Designing a minibinder against Listeria CapD

The target is the polysaccharide biosynthesis protein CapD from Listeria, or possibly one domain of it.

Target sequence: MEQTNFQQVKNTLILGAGDTGHIIAKKIMKEQEGTFKILGFLDDAKEKQDVSLAGVSVIGTLADLGQLIKLYDIKLVIVAITNMGRVAFTQIETICNLADIELRRIPCIEDLLLKK

Starting binder sequence: SIAANKRRVRRNLQKLISQYISKKKSGGDSEDIREKIEETLNILFNLADDEEIKKIIREAMAVMKKAQ

Co-folded model of the target and the binder:
Amino acid sequence: MEQTNFQQVKNTLILGAGDTGHIIAKKIMKEQEGTFKILGFLDDAKEKQDVSLAGVSVIGTLADLGQLIKLYDIKLVIVAITNMGRVAFTQIETICNLADIELRRIPCIEDLLLKK
Amino acid sequence: SIAANKRRVRRNLQKLISQYISKKKSGGDSEDIREKIEETLNILFNLADDEEIKKIIREAMAVMKKAQ
Repeated sequence: MEQTNFQQVKNTLILGAGDTGHIIAKKIMKEQEGTFKILGFLDDAKEKQDVSLAGVSVIGTLADLGQLIKLYDIKLVIVAITNMGRVAFTQIETICNLADIELRRIPCIEDLLLKK
Repeated sequence: SIAANKRRVRRNLQKLISQYISKKKSGGDSEDIREKIEETLNILFNLADDEEIKKIIREAMAVMKKAQ
């Protein structure tokens, strides 16, 4: 057996259920589903709670991150909020550092499509 | 390592608290930062399973109470 089991599917949360978050979710589901499994979005907007897009729902707010990390054995957090402030990002980073979770910051849609 | 995690958590908490104190000292509206710090401390305390990390979190909580 040449391949190791290191390529376990990483349970993933996406922070931000705006246009950037949905594009990232669709790209992962189309191109990288064998690597990442998106369990849901977190967004602080109350009107977005329980809204489902492409089979992925907003399942809570950013305050729920710690609880959801434990409940779903999260391995990856993707920040899809294009204008997240320094304080908010430091909060997320600190939580992920304690939980030993990979944190990725995805720029806006234009940056995702840029080749330059 | 456990020691590297403790350093990173402490450093980030100091960074957050410094931003809060700086905003409050300048006369700005620091309530949003304060709420985020307290939310962070609660989440970290519930995630922590090491007494040394819990001590770091409690120290940050005490600093926040004194700074208010």

Every structure and binding effect described here is a computational prediction, not a measurement.

What does Asn12→Gln/Lys36→Ile/Glu39→Ala/Leu47→Pro do to the starting binder, our initial reference? Predicted affinity is far lower, and the variant cannot be placed reliably on the target. In the reference, Asn12 hydrogen-bonds to target Glu93 and Thr94, and Glu39 to target Gln91. Alanine cannot make the latter bond, and proline may distort helix 2 where Leu47 meets target Gly66 and Lys70.

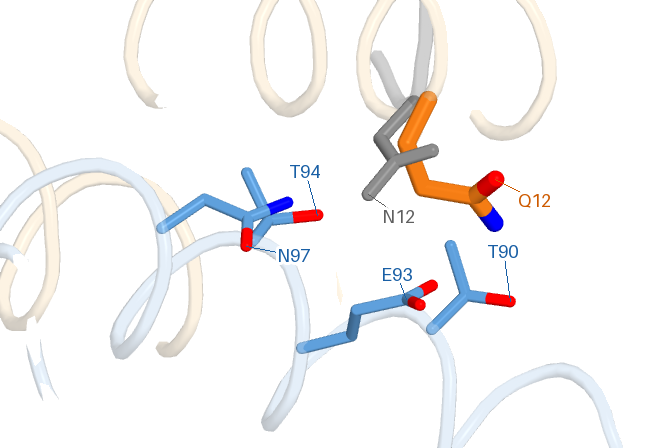
Asn12→Gln overlaid on the reference pose near target Glu93 and Thr94, with the old side chain gray, the new one orange and target residues blue. These views use one predicted model apiece and draw its polar contacts as dashes; the text counts only contacts that most of the models share.

How does helix 1 respond to Asn12→Leu/Gln19→Phe? The calculation strongly disfavors the pair and yields no dependable pose. Leucine cannot form the side-chain hydrogen bonds of Asn12, while phenylalanine adds bulk where Gln19 grazes target Arg86 and Val87. Without new contacts to inspect, the cause stays open.

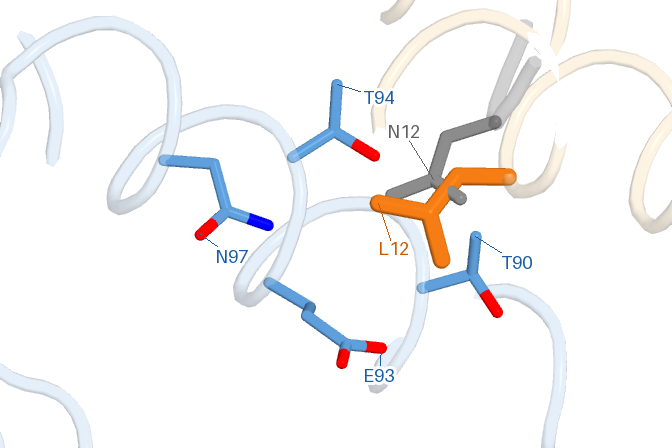
Asn12→Leu beside target Thr90, Glu93, Thr94 and Asn97.

What about Asn12→Leu/Leu16→Glu/Ile33→Val/Ile43→Lys? This variant is predicted to weaken binding greatly, and its placement is uncertain. Binder Leu16 ordinarily rests against target Val87 and Thr90, and Ile43 against target Ala63 and Ile95. Burying charges on these largely nonpolar patches is probably costly.

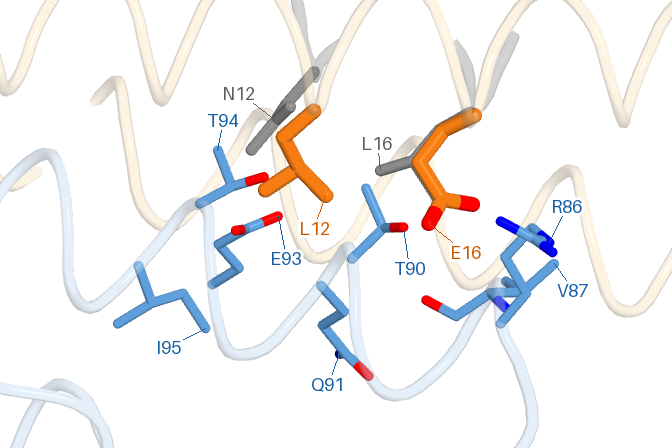
Asn12→Leu/Leu16→Glu overlaid on the reference pose near target Val87, Thr90 and Thr94.

Where does the bulkier set Val9→Ile/Leu16→Phe/Thr40→Ile/Leu44→Phe lead? Predicted affinity is much lower, with no trustworthy pose. Isoleucine lacks the hydroxyl of Thr40, which hydrogen-bonds to target Gln91. A ring at binder position 44 may also crowd target Thr94, Ile95 and Leu98.

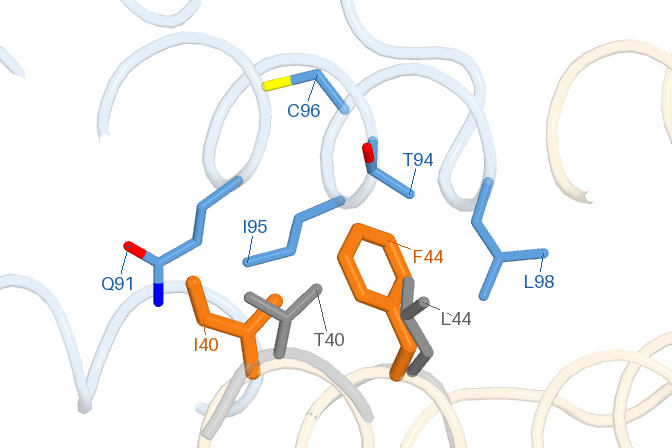
Leu44→Phe/Thr40→Ile overlaid on the reference pose near target Gln91, Thr94, Ile95 and Leu98.

How does Lys36→Leu/Leu44→Trp/Asn46→Tyr/Ala48→Leu fare? It is heavily disfavored by the calculation, and no clear binding arrangement emerges. Tryptophan may be too large for the patch that Leu44 covers, although the other mutations in helix 2 and the following loop could contribute.

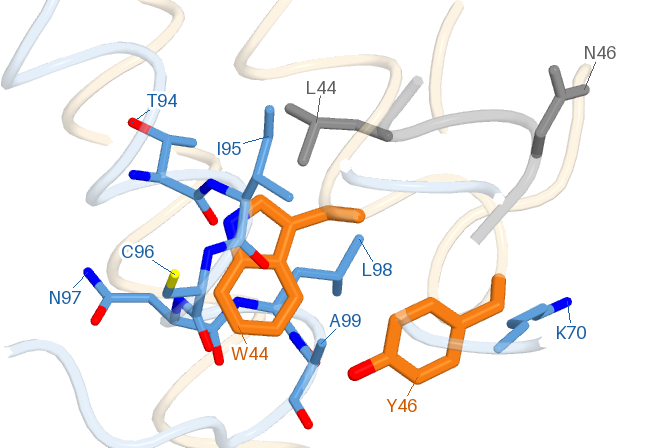
Asn46→Tyr/Leu44→Trp overlaid on the reference pose near target Lys70, Ile95 and Leu98.

What follows from Lys15→Arg/Gln19→Asp? Predicted affinity is far lower. Both original helix 1 residues only skim the target, whereas Arg15 forms a salt bridge with target Glu93, and Asp19 with target Arg86. However, Arg15 also approaches the positive charge of Arg86, Asn12 loses its bond to Glu93, and binder Lys36 leaves target Val87 and Ala88. These costs may outweigh the new bridges.

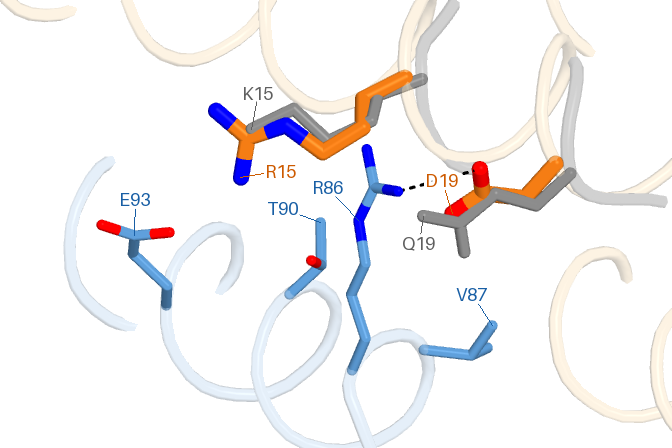
Lys15→Arg/Gln19→Asp beside target Arg86 and Glu93.

What happens with Asn12→Leu/Gln19→Phe/Leu44→Val/Asn46→Gly? The calculation favors it, and it replaces the starting design as the reference. Leu12 trades hydrogen bonds for packing against target Glu93, Thr94 and Asn97, and Phe19 covers target Arg86, Val87 and Thr90. Val44 retains leucine's partners, while Gly46 keeps the backbone hydrogen bond to target Lys70.

The two helix 1 mutations are strongly disfavored by themselves, so the difference comes from position 44, position 46 or both. Smaller side chains there may let the helices settle differently against the target.

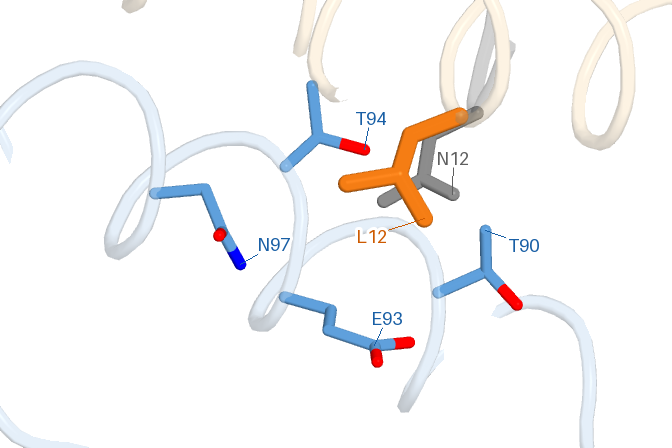
Asn12→Leu among target Thr90, Glu93, Thr94 and Asn97.

How does this reference take Leu12→Tyr/Leu13→Tyr/Phe19→Tyr/Thr40→Ala? The mutations are predicted to weaken binding sharply, leaving the pose unresolved. Binder Leu12, Leu13 and Thr40 all converge on target Thr94. Two tyrosines may overfill that space, and alanine gives up threonine's hydroxyl beside target Gln91.

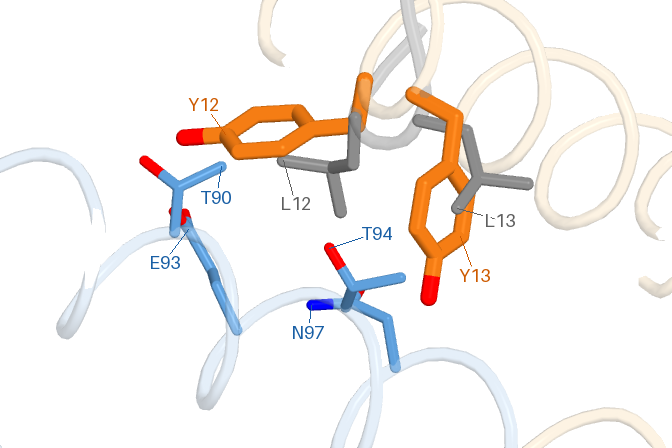
Leu12→Tyr/Leu13→Tyr overlaid on the reference pose near target Glu93, Thr94 and Asn97.

And Arg8→Lys/Leu12→Tyr/Lys15→Gln/Lys36→Met? Predicted affinity is again much lower, without a reliable complex. In the reference, Arg8, Lys15 and Lys36 lean on target Asn97, Thr90 and Val87, respectively. Tyr12 recurs from the previous variant, which suggests a poor fit without isolating it.

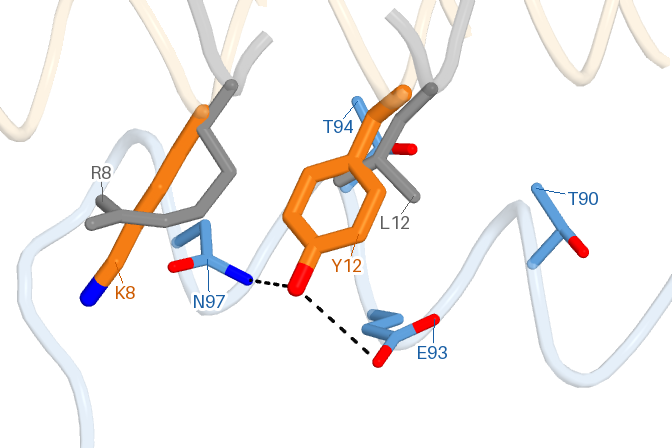
Leu12→Tyr/Arg8→Lys beside target Glu93, Thr94 and Asn97.

What comes of Phe19→Val/Thr40→Ile/Ile43→Leu/Ile57→Val? The calculation strongly disfavors this variant and cannot position it with confidence. Valine probably covers less of the target than the ring of Phe19, and Ile40 again removes a polar partner for target Gln91.

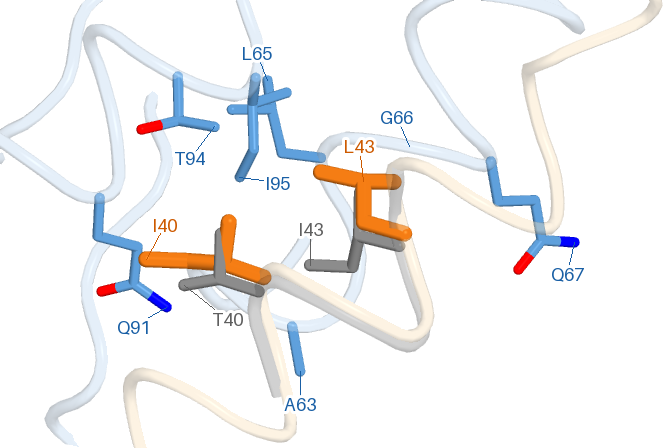
Thr40→Ile/Ile43→Leu overlaid on the reference pose near target Gln91, Thr94 and Ile95.

Which way does Val9→Ile/Leu12→Gln/Lys36→Arg/Ile43→Asp move the design? Predicted affinity is far lower, and the binding geometry is unclear. Aspartate puts a charge where Ile43 meets target Ile95, as lysine does in an earlier variant, so this spot may dislike either sign. Glutamine also makes binder position 12 polar again.

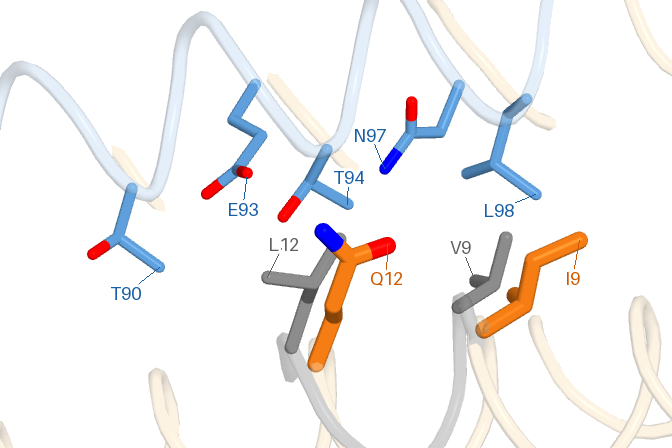
Leu12→Gln/Val9→Ile beside target Thr94, Asn97 and Leu98.

What is the effect of Ile53→Leu/Ala67→Leu in helix 3? The pair is predicted to strengthen binding and is carried into the reference. Ile53 only brushes target Leu98, neither new leucine holds a lasting target contact, and binder Glu39 stops touching target Ala63. The contacts do not explain the gain, though better packing within the binder is one possibility.

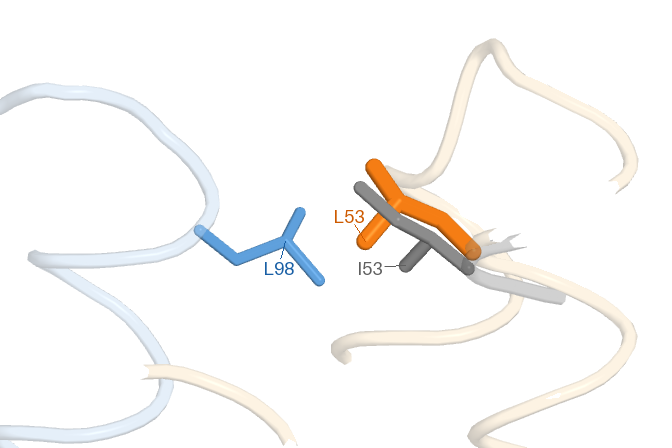
Ile53→Leu shown with target Leu98.

How does Phe19→Met/Tyr20→Val/Ile33→Leu/Glu39→Asp compare? Its predicted affinity is much lower. Met19 and Leu33 keep their predecessors' partners, and position 20 stays out of steady contact, but Asp39 loses the hydrogen bond to target Gln91, probably because it is shorter. Binder Lys36, Thr40 and Leu47 also lose packing against target Val87, Thr94 and Ile69, respectively.

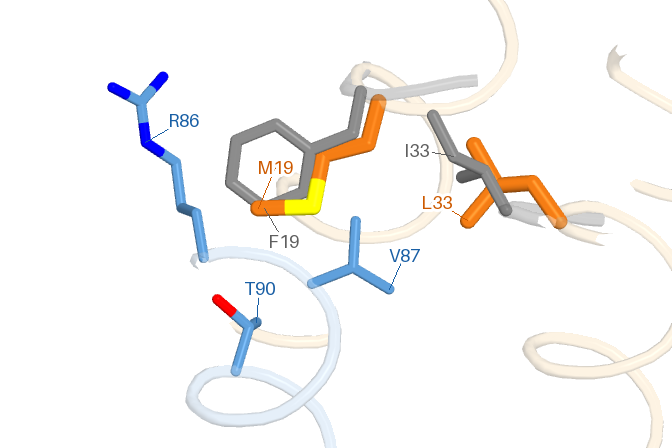
Phe19→Met/Ile33→Leu beside target Arg86, Val87 and Thr90.

What if the charges are rearranged by Gln14→Glu/Glu35→Arg/Lys36→Asp/Gly46→Asp? The calculation disfavors this. Positions 14 and 35 have no stable target contact before or after. Asp36 keeps the backbone bond to target Gln91 but no longer rests on Val87, while Asp46 loses the bond to target Lys70. The bond from binder Glu39 to Gln91 disappears too.

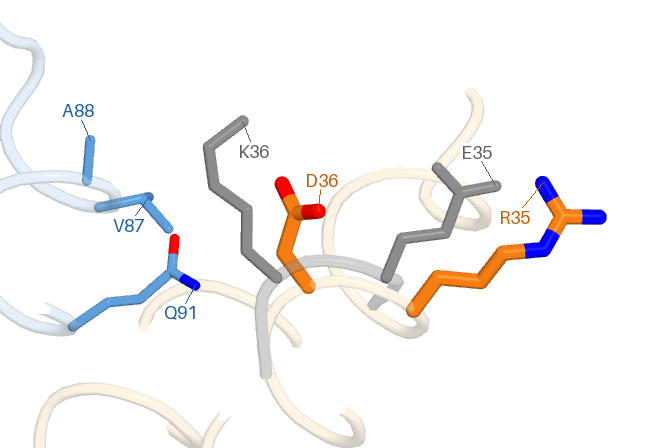
Lys36→Asp/Glu35→Arg shown with target Val87, Ala88 and Gln91.

What does Asn5→Gln/Ile33→Leu bring? It is predicted to weaken binding. The longer Gln5 hydrogen-bonds to the backbone of target Asn97 and Leu98, which Asn5 scarcely reaches, and Leu33 still meets target Val87. Yet binder Lys36, Glu39 and Leu47 lose contacts with target Val87, Gln91 and Ile69, respectively, which may matter more.

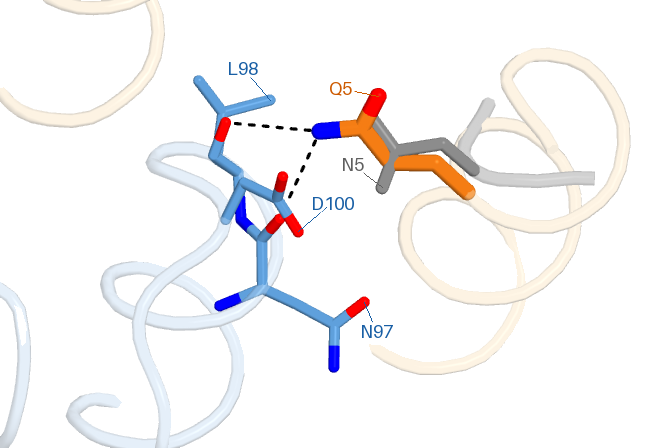
Asn5→Gln beside target Asn97, Leu98 and Asp100.

How does the calculation treat Val9→Ile/Phe19→Tyr/Lys36→Val/Leu47→Tyr? Predicted affinity is lower, so the reference stands. Ile9 adds target Asn97, Tyr19 keeps the same partners, and Tyr47 spreads further while hydrogen-bonding to the backbone of target Gly66. Val36 touches target Gln91 but loses the backbone bond to it. That loss may contribute, but the contacts offer no clear explanation.

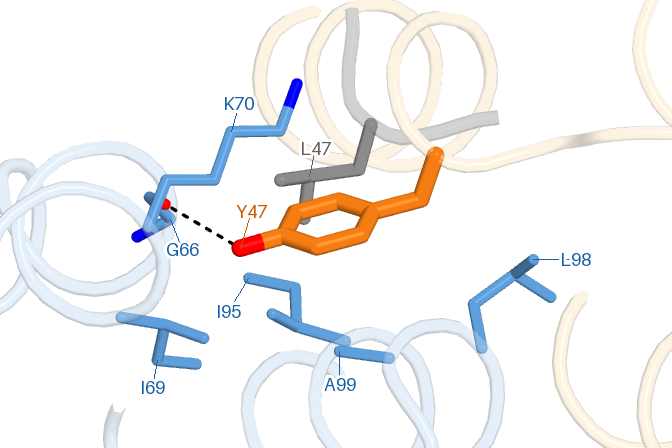
Leu47→Tyr beside target Gly66, Ile69, Lys70 and Leu98.

The best design overall carries Asn12→Leu/Gln19→Phe/Leu44→Val/Asn46→Gly/Ile53→Leu/Ala67→Leu. Its predicted affinity is higher than that of the starting binder, and its interface is modelled with confidence.

Final binder sequence: SIAANKRRVRRLLQKLISFYISKKKSGGDSEDIREKIEETLNIVFGLADDEELKKIIREAMAVMKKLQ

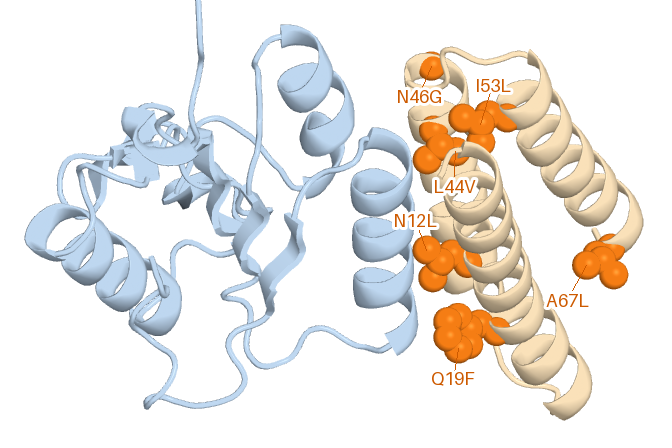
The final complex, with the target pale blue, the binder pale orange and side chains that differ from the start as orange spheres.

For this target, the predictions favor two binder helices presenting a mostly nonpolar face to the target helix running from Arg86 to Leu98. On helix 1, that means leucines at 12, 13 and 16 around target Thr90 and Thr94, Val9 against target Leu98, and Phe19 over target Arg86 and Val87. Leu12 and Phe19 are favored here only alongside the small Val44 and Gly46. On helix 2, aliphatic residues at 43, 44 and 47 cover target Ile95, Leu98 and Ile69, while Glu39, Thr40 and the backbone of Lys36 hydrogen-bond to target Gln91. Leucines at binder positions 53 and 67 are favored as a pair without steady target contact.

The predictions disfavor variants with charges at binder positions 16 or 43, aromatic rings at 12 or 44, proline at 47, or fewer hydrogen bonds to target Gln91, though each lesson is inferred from combined mutations. They also argue against adding salt bridges or hydrogen bonds at the edge of the interface at the expense of contacts already in place.